The starting design was an antibody Fv modelled against a CPCC family cysteine-rich protein from Bacilli, sitting across a helix and the loop that follows it. Every structure and every effect on binding described here was predicted by computation, not measured.

Target: MKGLINIRFKCDCCGYYTLVEESDEICPVCGWQEDNVQRRYPDSTGGANYEISLNEAKKSYEKLGVFNPKYINDVRKPLPEELPENNI

Starting design: VH: EVQLVESGAEVKKPGSSVKVSCMASGGNFSDEDFSWVRQAPGQGLEWMGGIVLFLDFTNYAQKFQGRVTITADASTSTVYMELSSLRSEDTAVYYCARAIPTKYRGLVSRVMDVWGQGTTVTVSS VL: QSALTQPASLSGSPGQSITISCSGSSSFTEDGFVVSWYQQHPGKAPKLIIYDVSKRPSGVSDRLSGSKSGTTASLTISGLQAEDEADYYCSSNINPIIIVFGGGTKLTVL

Predicted structure:
Amino acid sequence: MKGLINIRFKCDCCGYYTLVEESDEICPVCGWQEDNVQRRYPDSTGGANYEISLNEAKKSYEKLGVFNPKYINDVRKPLPEELPENNI
Amino acid sequence: EVQLVESGAEVKKPGSSVKVSCMASGGNFSDEDFSWVRQAPGQGLEWMGGIVLFLDFTNYAQKFQGRVTITADASTSTVYMELSSLRSEDTAVYYCARAIPTKYRGLVSRVMDVWGQGTTVTVSS
Amino acid sequence: QSALTQPASLSGSPGQSITISCSGSSSFTEDGFVVSWYQQHPGKAPKLIIYDVSKRPSGVSDRLSGSKSGTTASLTISGLQAEDEADYYCSSNINPIIIVFGGGTKLTVL
Repeated sequence: MKGLINIRFKCDCCGYYTLVEESDEICPVCGWQEDNVQRRYPDSTGGANYEISLNEAKKSYEKLGVFNPKYINDVRKPLPEELPENNI
Repeated sequence: EVQLVESGAEVKKPGSSVKVSCMASGGNFSDEDFSWVRQAPGQGLEWMGGIVLFLDFTNYAQKFQGRVTITADASTSTVYMELSSLRSEDTAVYYCARAIPTKYRGLVSRVMDVWGQGTTVTVSS
Repeated sequence: QSALTQPASLSGSPGQSITISCSGSSSFTEDGFVVSWYQQHPGKAPKLIIYDVSKRPSGVSDRLSGSKSGTTASLTISGLQAEDEADYYCSSNINPIIIVFGGGTKLTVL
């Protein structure tokens, strides 16, 4: 069923619709890995993103275009189809 | 309104180090980001490196890697740049600047919207 | 060679328009080429005059405009005045954490 429907999911960190699976996927735009615990508790650490919380990652993305500066070479700008206005 | 005031002019011998300070006022220091840019006499602008205070993250231009260190002291709202192993080619005006993020079609860039007055460092034998 | 290339000098007469170019090296893609411009008068700190290709900070004259085509950015100054005589630097990011400047253009108003 999933392969027949192209539903995009929003990355919790950067807000672009970059994800094709609901969990554990790494956002190609900002590098954040989706984590249900960090979504519920955005100041928590120790999940899939190790030492950085969701709220810290959002600030890093706002400042540097990546959830954590360590991964600056592993990210890209969003594609047109990933923009919020194209996924309403 | 953020304002940046740098320390006074320095005269140094080759092989020594210099530490230039940049005091920020008028903003929330811990949320600000800073760059250091130098300009040798009659030459262009040269980005040396920057600091993102919230993340405690520093990065340097490859040319200066290993010789430059950028630090900050939140208690005095001051950013520092230390350049070691000075040579005559390091004679320049050293600017601190506030760096802010901008976004163009989803691409994050950084620009310097507030500048210090510059600190002249002269390296002479 | 420099990642951003500008002409070393340009001149124009009062009332004319002048355009300063800034060409990105092959390390820039067209979509990844975002330019800002700085003006510097002698003995003064640089001043941000254009960001995000074409936006002006508050207080910058509308005689100054920016654009790009491919990996070449342009700063246009219309109605040249004596105060426009300065050095002009383009700037861009190799990636979000590495900032580069062009070599600068000395603009003379004759």

Numbering is sequential along each chain; binder residues are marked VH or VL. On the target helix, Lys59 and Lys63 formed salt bridges with VH Asp31 and VH Asp33, respectively. Target Leu64 lay among VH Val52, Phe57, Val108 and Arg110 and VL Pro96 and Ile97. In the target loop, Pro69 met the heavy chain, while Ile72 and Lys77 met the light chain.

## Mutant 1

The binder carrying VH F57D/R105Y and VL I97V was predicted to fall far short of the starting design. VH Phe57 had covered target Leu64 and Pro69, and VL Ile97 target Leu64 and Ile72, while VH Arg105 only grazed target Lys77. No reliable pose emerged, so damage to this hydrophobic cover was only an inference.

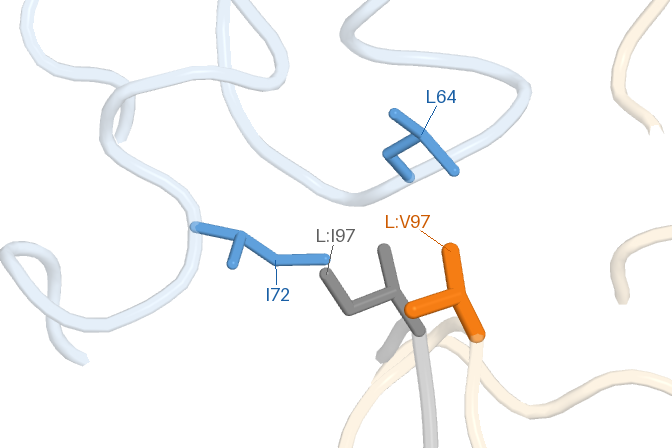
VL I97V beside target Leu64 and Ile72, with the old side chain gray, the new one orange and the target blue. In every panel, a dashed line is a polar contact in that particular model; the text goes by what most predictions agree on, which may be fewer bonds.

## Mutant 2

After VH F54Y/G106Y and VL D31S, the modelled interface was plausibly far less stable. VH Phe54 had rested against target Glu56 and Lys59, and VL Asp31 against target Lys77. Tyrosine may have been too bulky where VH Gly106 approached target Tyr16 and Pro78, but the complex was too uncertain to tell.

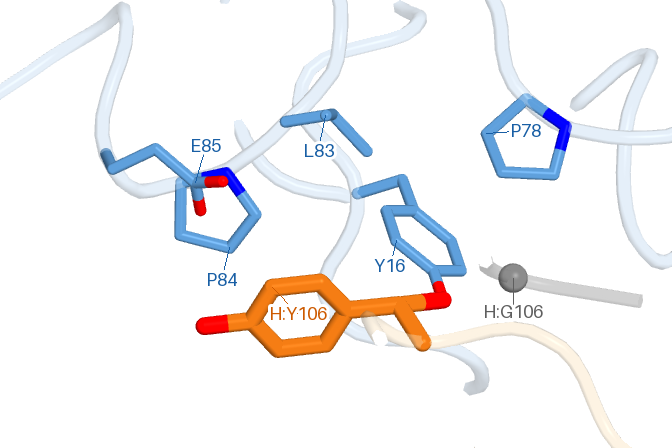
VH G106Y near target Tyr16, Pro78 and Leu83.

## Mutant 3

The predicted affinity of VH F57Y/R105E increased, making it the new incumbent. VH Tyr57 preserved the ring's packing against target Leu64 and Pro69. VH Glu105 replaced a like charge near target Lys77 with a salt bridge, a plausible source of the gain, although the replacements were not separated. VL Asn95 also gained a hydrogen bond to target Asn73.

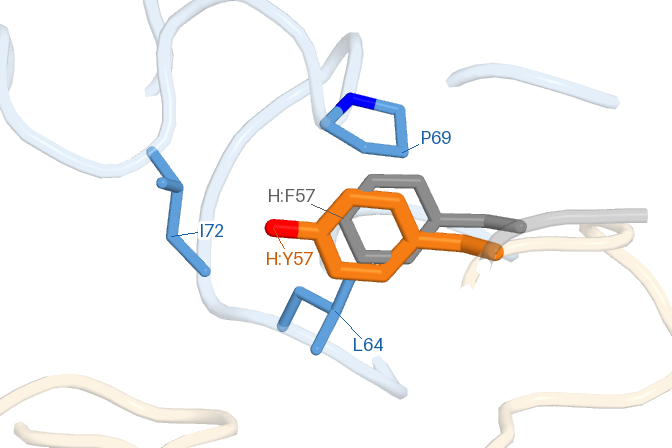
VH F57Y with target Leu64, Pro69 and Ile72.

## Mutant 4

With VH V52Q/L55M/V108S, the binder was expected to bind far less readily than the incumbent. All three original side chains had touched target Leu64. The mutant could not be placed with confidence, perhaps because two polar residues now faced that leucine.

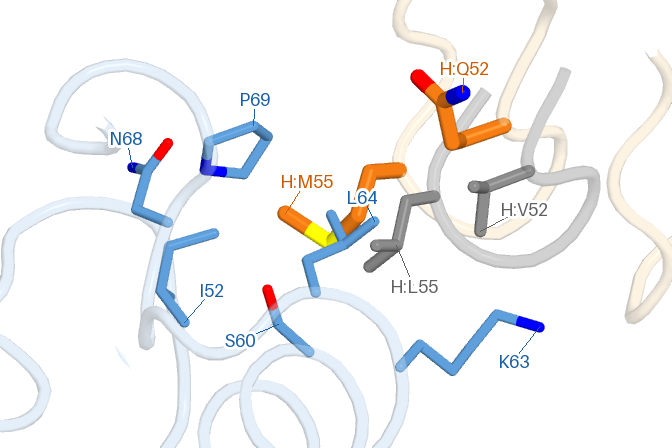
VH V52Q/L55M near target Ser60, Lys63, Leu64 and Pro69.

## Mutant 5

For predicted binding, VH Y57T/K103R with VL P96Y was severely detrimental. VH Tyr57 and VL Pro96 had both contacted target Leu64, whereas VH Lys103 was peripheral. Removing one ring and crowding in another may have spoiled the fit, though no dependable structure was obtained.

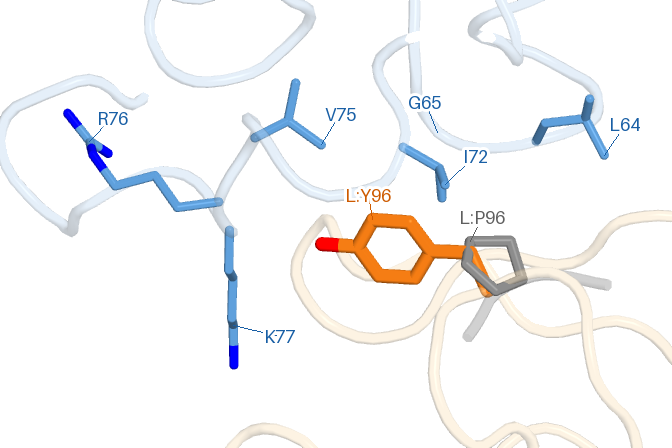
VL P96Y near target Leu64, Gly65 and Ile72.

## Mutant 6

Per the model, VH D31Q/Y57F/K103T probably lowered affinity. VH Gln31 hydrogen-bonded to target Lys59, VH Phe57 packed as before, and VH Thr103 made no lasting contact. The cost may have arisen elsewhere: VH Glu105 lost its salt bridge to target Lys77, and VL Asn95 its hydrogen bond to target Asn73.

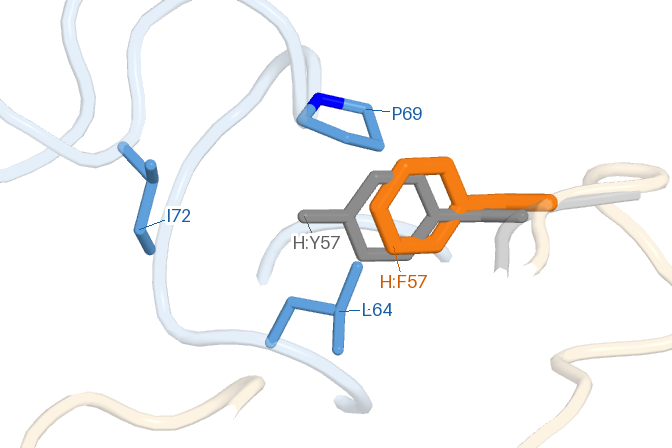
VH Y57F with target Leu64, Pro69 and Ile72.

## Mutant 7

The binder carrying VH L55F/Y57K/R110A greatly underperformed the incumbent in computed binding. VH Phe55 reached target Lys59, but it, VH Lys57 and VL Pro96 no longer packed against target Leu64. VH Ala110 lost the hydrogen bond to the backbone of target Lys63. Uncovering the leucine and putting a charge nearby was a likely liability.

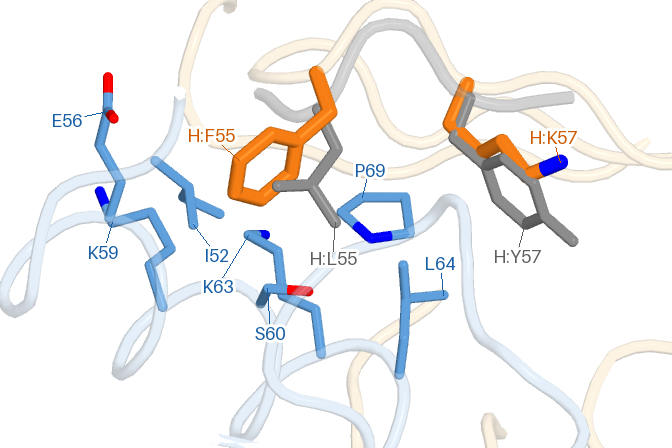
VH L55F/Y57K with target Lys59, Ser60, Leu64 and Pro69.

## Mutant 8

After VH G106A/L107Y, the modelled interface was plausibly as stable as before, and the incumbent stayed. VH Ala106 gained packing against target Pro78, and VH Tyr107 lay against target Lys77 as leucine had. The VH Glu105 salt bridge disappeared, so gains and losses may have cancelled.

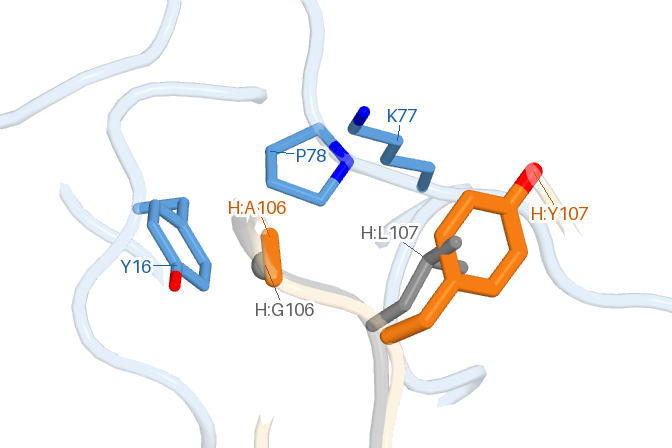
VH G106A/L107Y with target Tyr16, Lys77 and Pro78.

## Mutant 9

The predicted affinity of VH V52A/E105I/L107I decreased sharply. VH Ala52 appeared too short to reach target Lys63 and Leu64, and VH Tyr57 also left that leucine. VH Ile107 still touched target Lys77, but VH Ile105 could not pair with its charge.

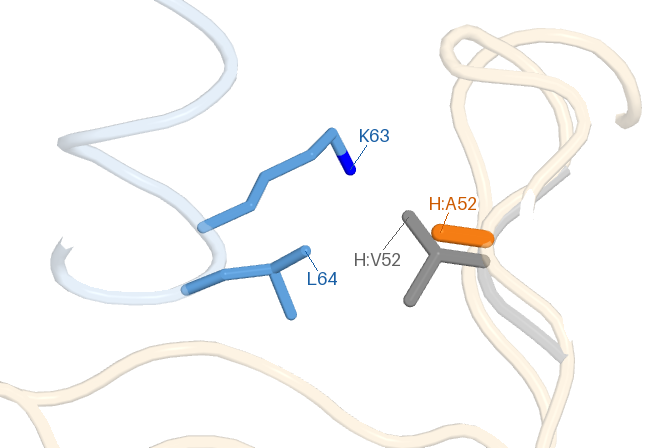
VH V52A with target Lys63 and Leu64.

## Mutant 10

With VH L55F and VL G32S/P96S, the binder was expected to bind more readily, and it became the incumbent. VH Phe55 gave up target Leu64 but extended along the helix to Glu56 and Lys59, keeping Ser60 and Pro69. VL Ser96 stayed against target Leu64 and hydrogen-bonded to its backbone, which proline's side chain cannot do. It released target Ile72, which VH Tyr57 picked up. VL Ser32 made no steady contact, while neighbouring VL Asp31 gained a salt bridge to target Lys77.

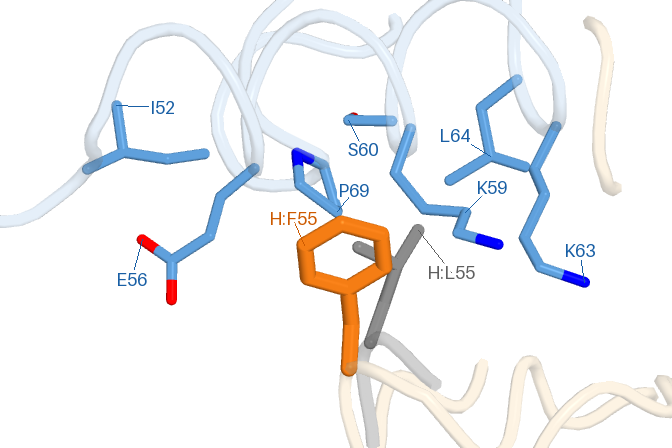
VH L55F with target Glu56, Lys59, Ser60 and Pro69.

## Mutant 11

According to the model, VH Y57F/E105G/R110Y probably reduced affinity. VH Tyr110 kept the hydrogen bond to the backbone of target Lys63, but VH Gly105 forfeited the salt bridge and VH Phe57 lost target Ile72. VH Val52 and Val108 also withdrew from target Leu64, suggesting a looser hydrophobic centre.

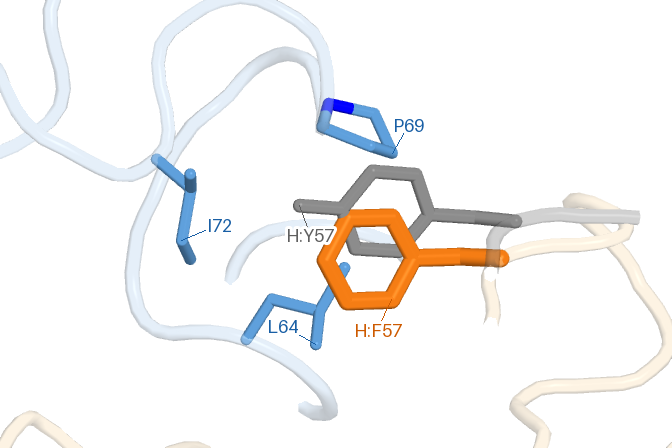
VH Y57F beside target Leu64, Pro69 and Ile72.

## Mutant 12

The binder carrying VH D33Q/P101L/E105I was predicted to underperform the incumbent by a wide margin. VH Asp33 and Glu105 had paired with target Lys63 and Lys77, respectively, and VH Pro101 had leaned on the former. No credible pose remained, possibly because both acidic partners were gone.

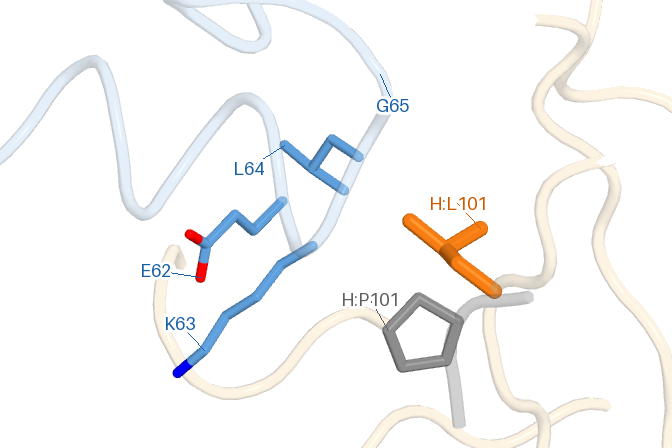
VH P101L near target Glu62, Lys63 and Leu64.

## Mutant 13

After VH K103N/R110Q and VL I99T, the modelled interface was plausibly more stable, and these replacements were carried forward. The contacts did not explain the gain. VH Asn103 lost a hydrogen bond to target Tyr16, VH Gln110 lost one to the backbone of target Lys63, and VL position 99 had no steady contact before or after. Shedding two positive charges near a lysine-rich surface may have helped.

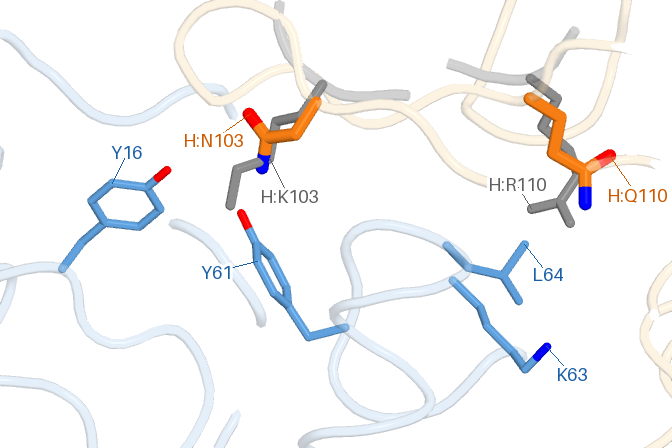
VH K103N/R110Q with target Tyr16, Tyr61, Lys63 and Leu64.

## Mutant 14

The computed affinity of VH D31M/V52I/Y57L decreased steeply. VH Ile52 retained valine's contacts, but VH Met31 exchanged the salt bridge to target Lys59 for simple packing. VH Leu57 merely brushed target Leu64 and Pro69, suggesting that hydrophobicity could not substitute for a broad ring. VL Asn95 also lost its hold on target Ile72 and Asn73.

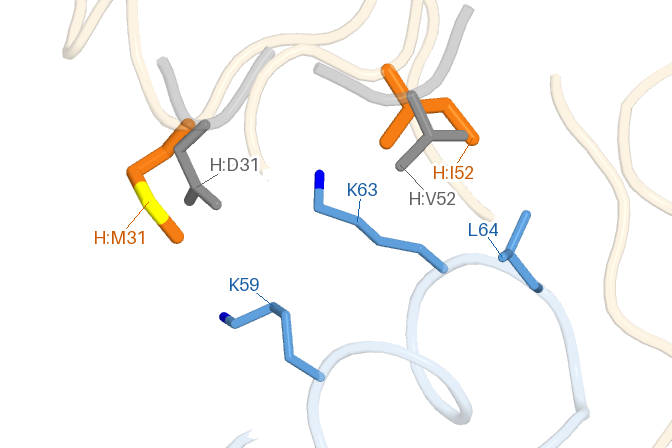
VH D31M/V52I with target Lys59, Lys63 and Leu64.

## Mutant 15

As far as predicted binding went, VH Y57F/Y104H was neutral, and the incumbent was retained. VH Phe57 kept target Leu64, Pro69 and Ile72, while VH His104 skimmed target Lys77 from a previously unengaged position. The ring at VH position 57 therefore seemed to matter more than its hydroxyl.

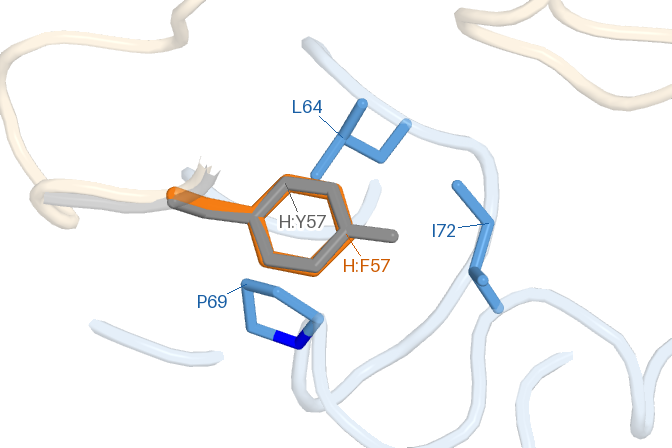
VH Y57F alongside target Leu64, Pro69 and Ile72.

## Mutant 16

Per the model, VH F55L with VL D31N/N95V probably lowered affinity. VH Leu55 regained target Leu64 but surrendered Glu56 and Lys59. VL Asn31 held target Lys77 only through a backbone hydrogen bond, and the VH Glu105 salt bridge vanished too. VL Val95 lost the packing against target Ile72 and the hydrogen bond to Asn73. Any of these losses could have contributed.

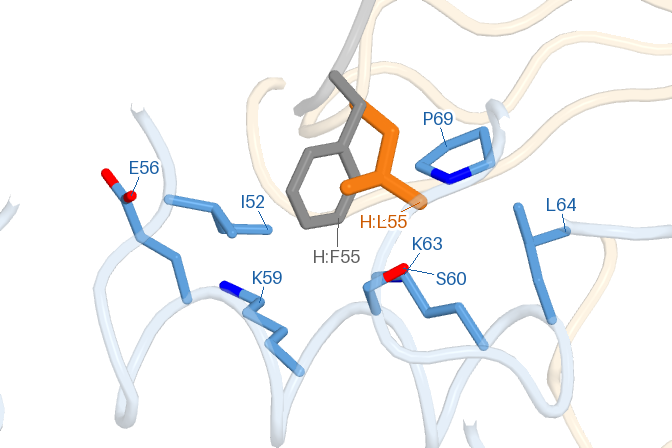
VH F55L with target Glu56, Lys59, Leu64 and Pro69.

## The resulting design

The best design was mutant 13, which had accumulated VH L55F/F57Y/K103N/R105E/R110Q and VL G32S/P96S/I99T. It was predicted to bind far better than the start, through a confidently modelled interface.

Final design: VH: EVQLVESGAEVKKPGSSVKVSCMASGGNFSDEDFSWVRQAPGQGLEWMGGIVLFFDYTNYAQKFQGRVTITADASTSTVYMELSSLRSEDTAVYYCARAIPTNYEGLVSQVMDVWGQGTTVTVSS VL: QSALTQPASLSGSPGQSITISCSGSSSFTEDSFVVSWYQQHPGKAPKLIIYDVSKRPSGVSDRLSGSKSGTTASLTISGLQAEDEADYYCSSNINSIITVFGGGTKLTVL

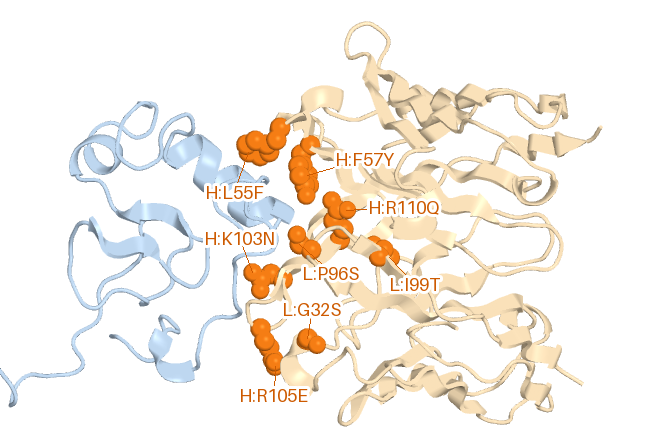
The final complex, with the target pale blue, the binder pale orange and side chains that differ from the start as orange spheres.

The predictions favored a close, largely hydrophobic cover over target Leu64, Pro69 and Ile72. It came from tyrosine or phenylalanine at VH position 57, supported by VH Val52, VH Val108 and VL Ile97, with VH Phe54 and Phe55 along the helix. Small polar residues, VL Ser96 and Asn95, supplied hydrogen bonds to the target's Leu64 backbone and Asn73.

Around this centre, the predictions favored acids facing lysines: VH Asp31 for target Lys59, VH Asp33 for target Lys63, and VH Glu105 with VL Asp31 for target Lys77. Neutral amides served at VH positions 103 and 110. Disfavored mutants included those that removed the ring at VH position 57, made VH Val52 smaller or polar, or replaced the paired acids. Because replacements always came in groups, each of these preferences remained an inference.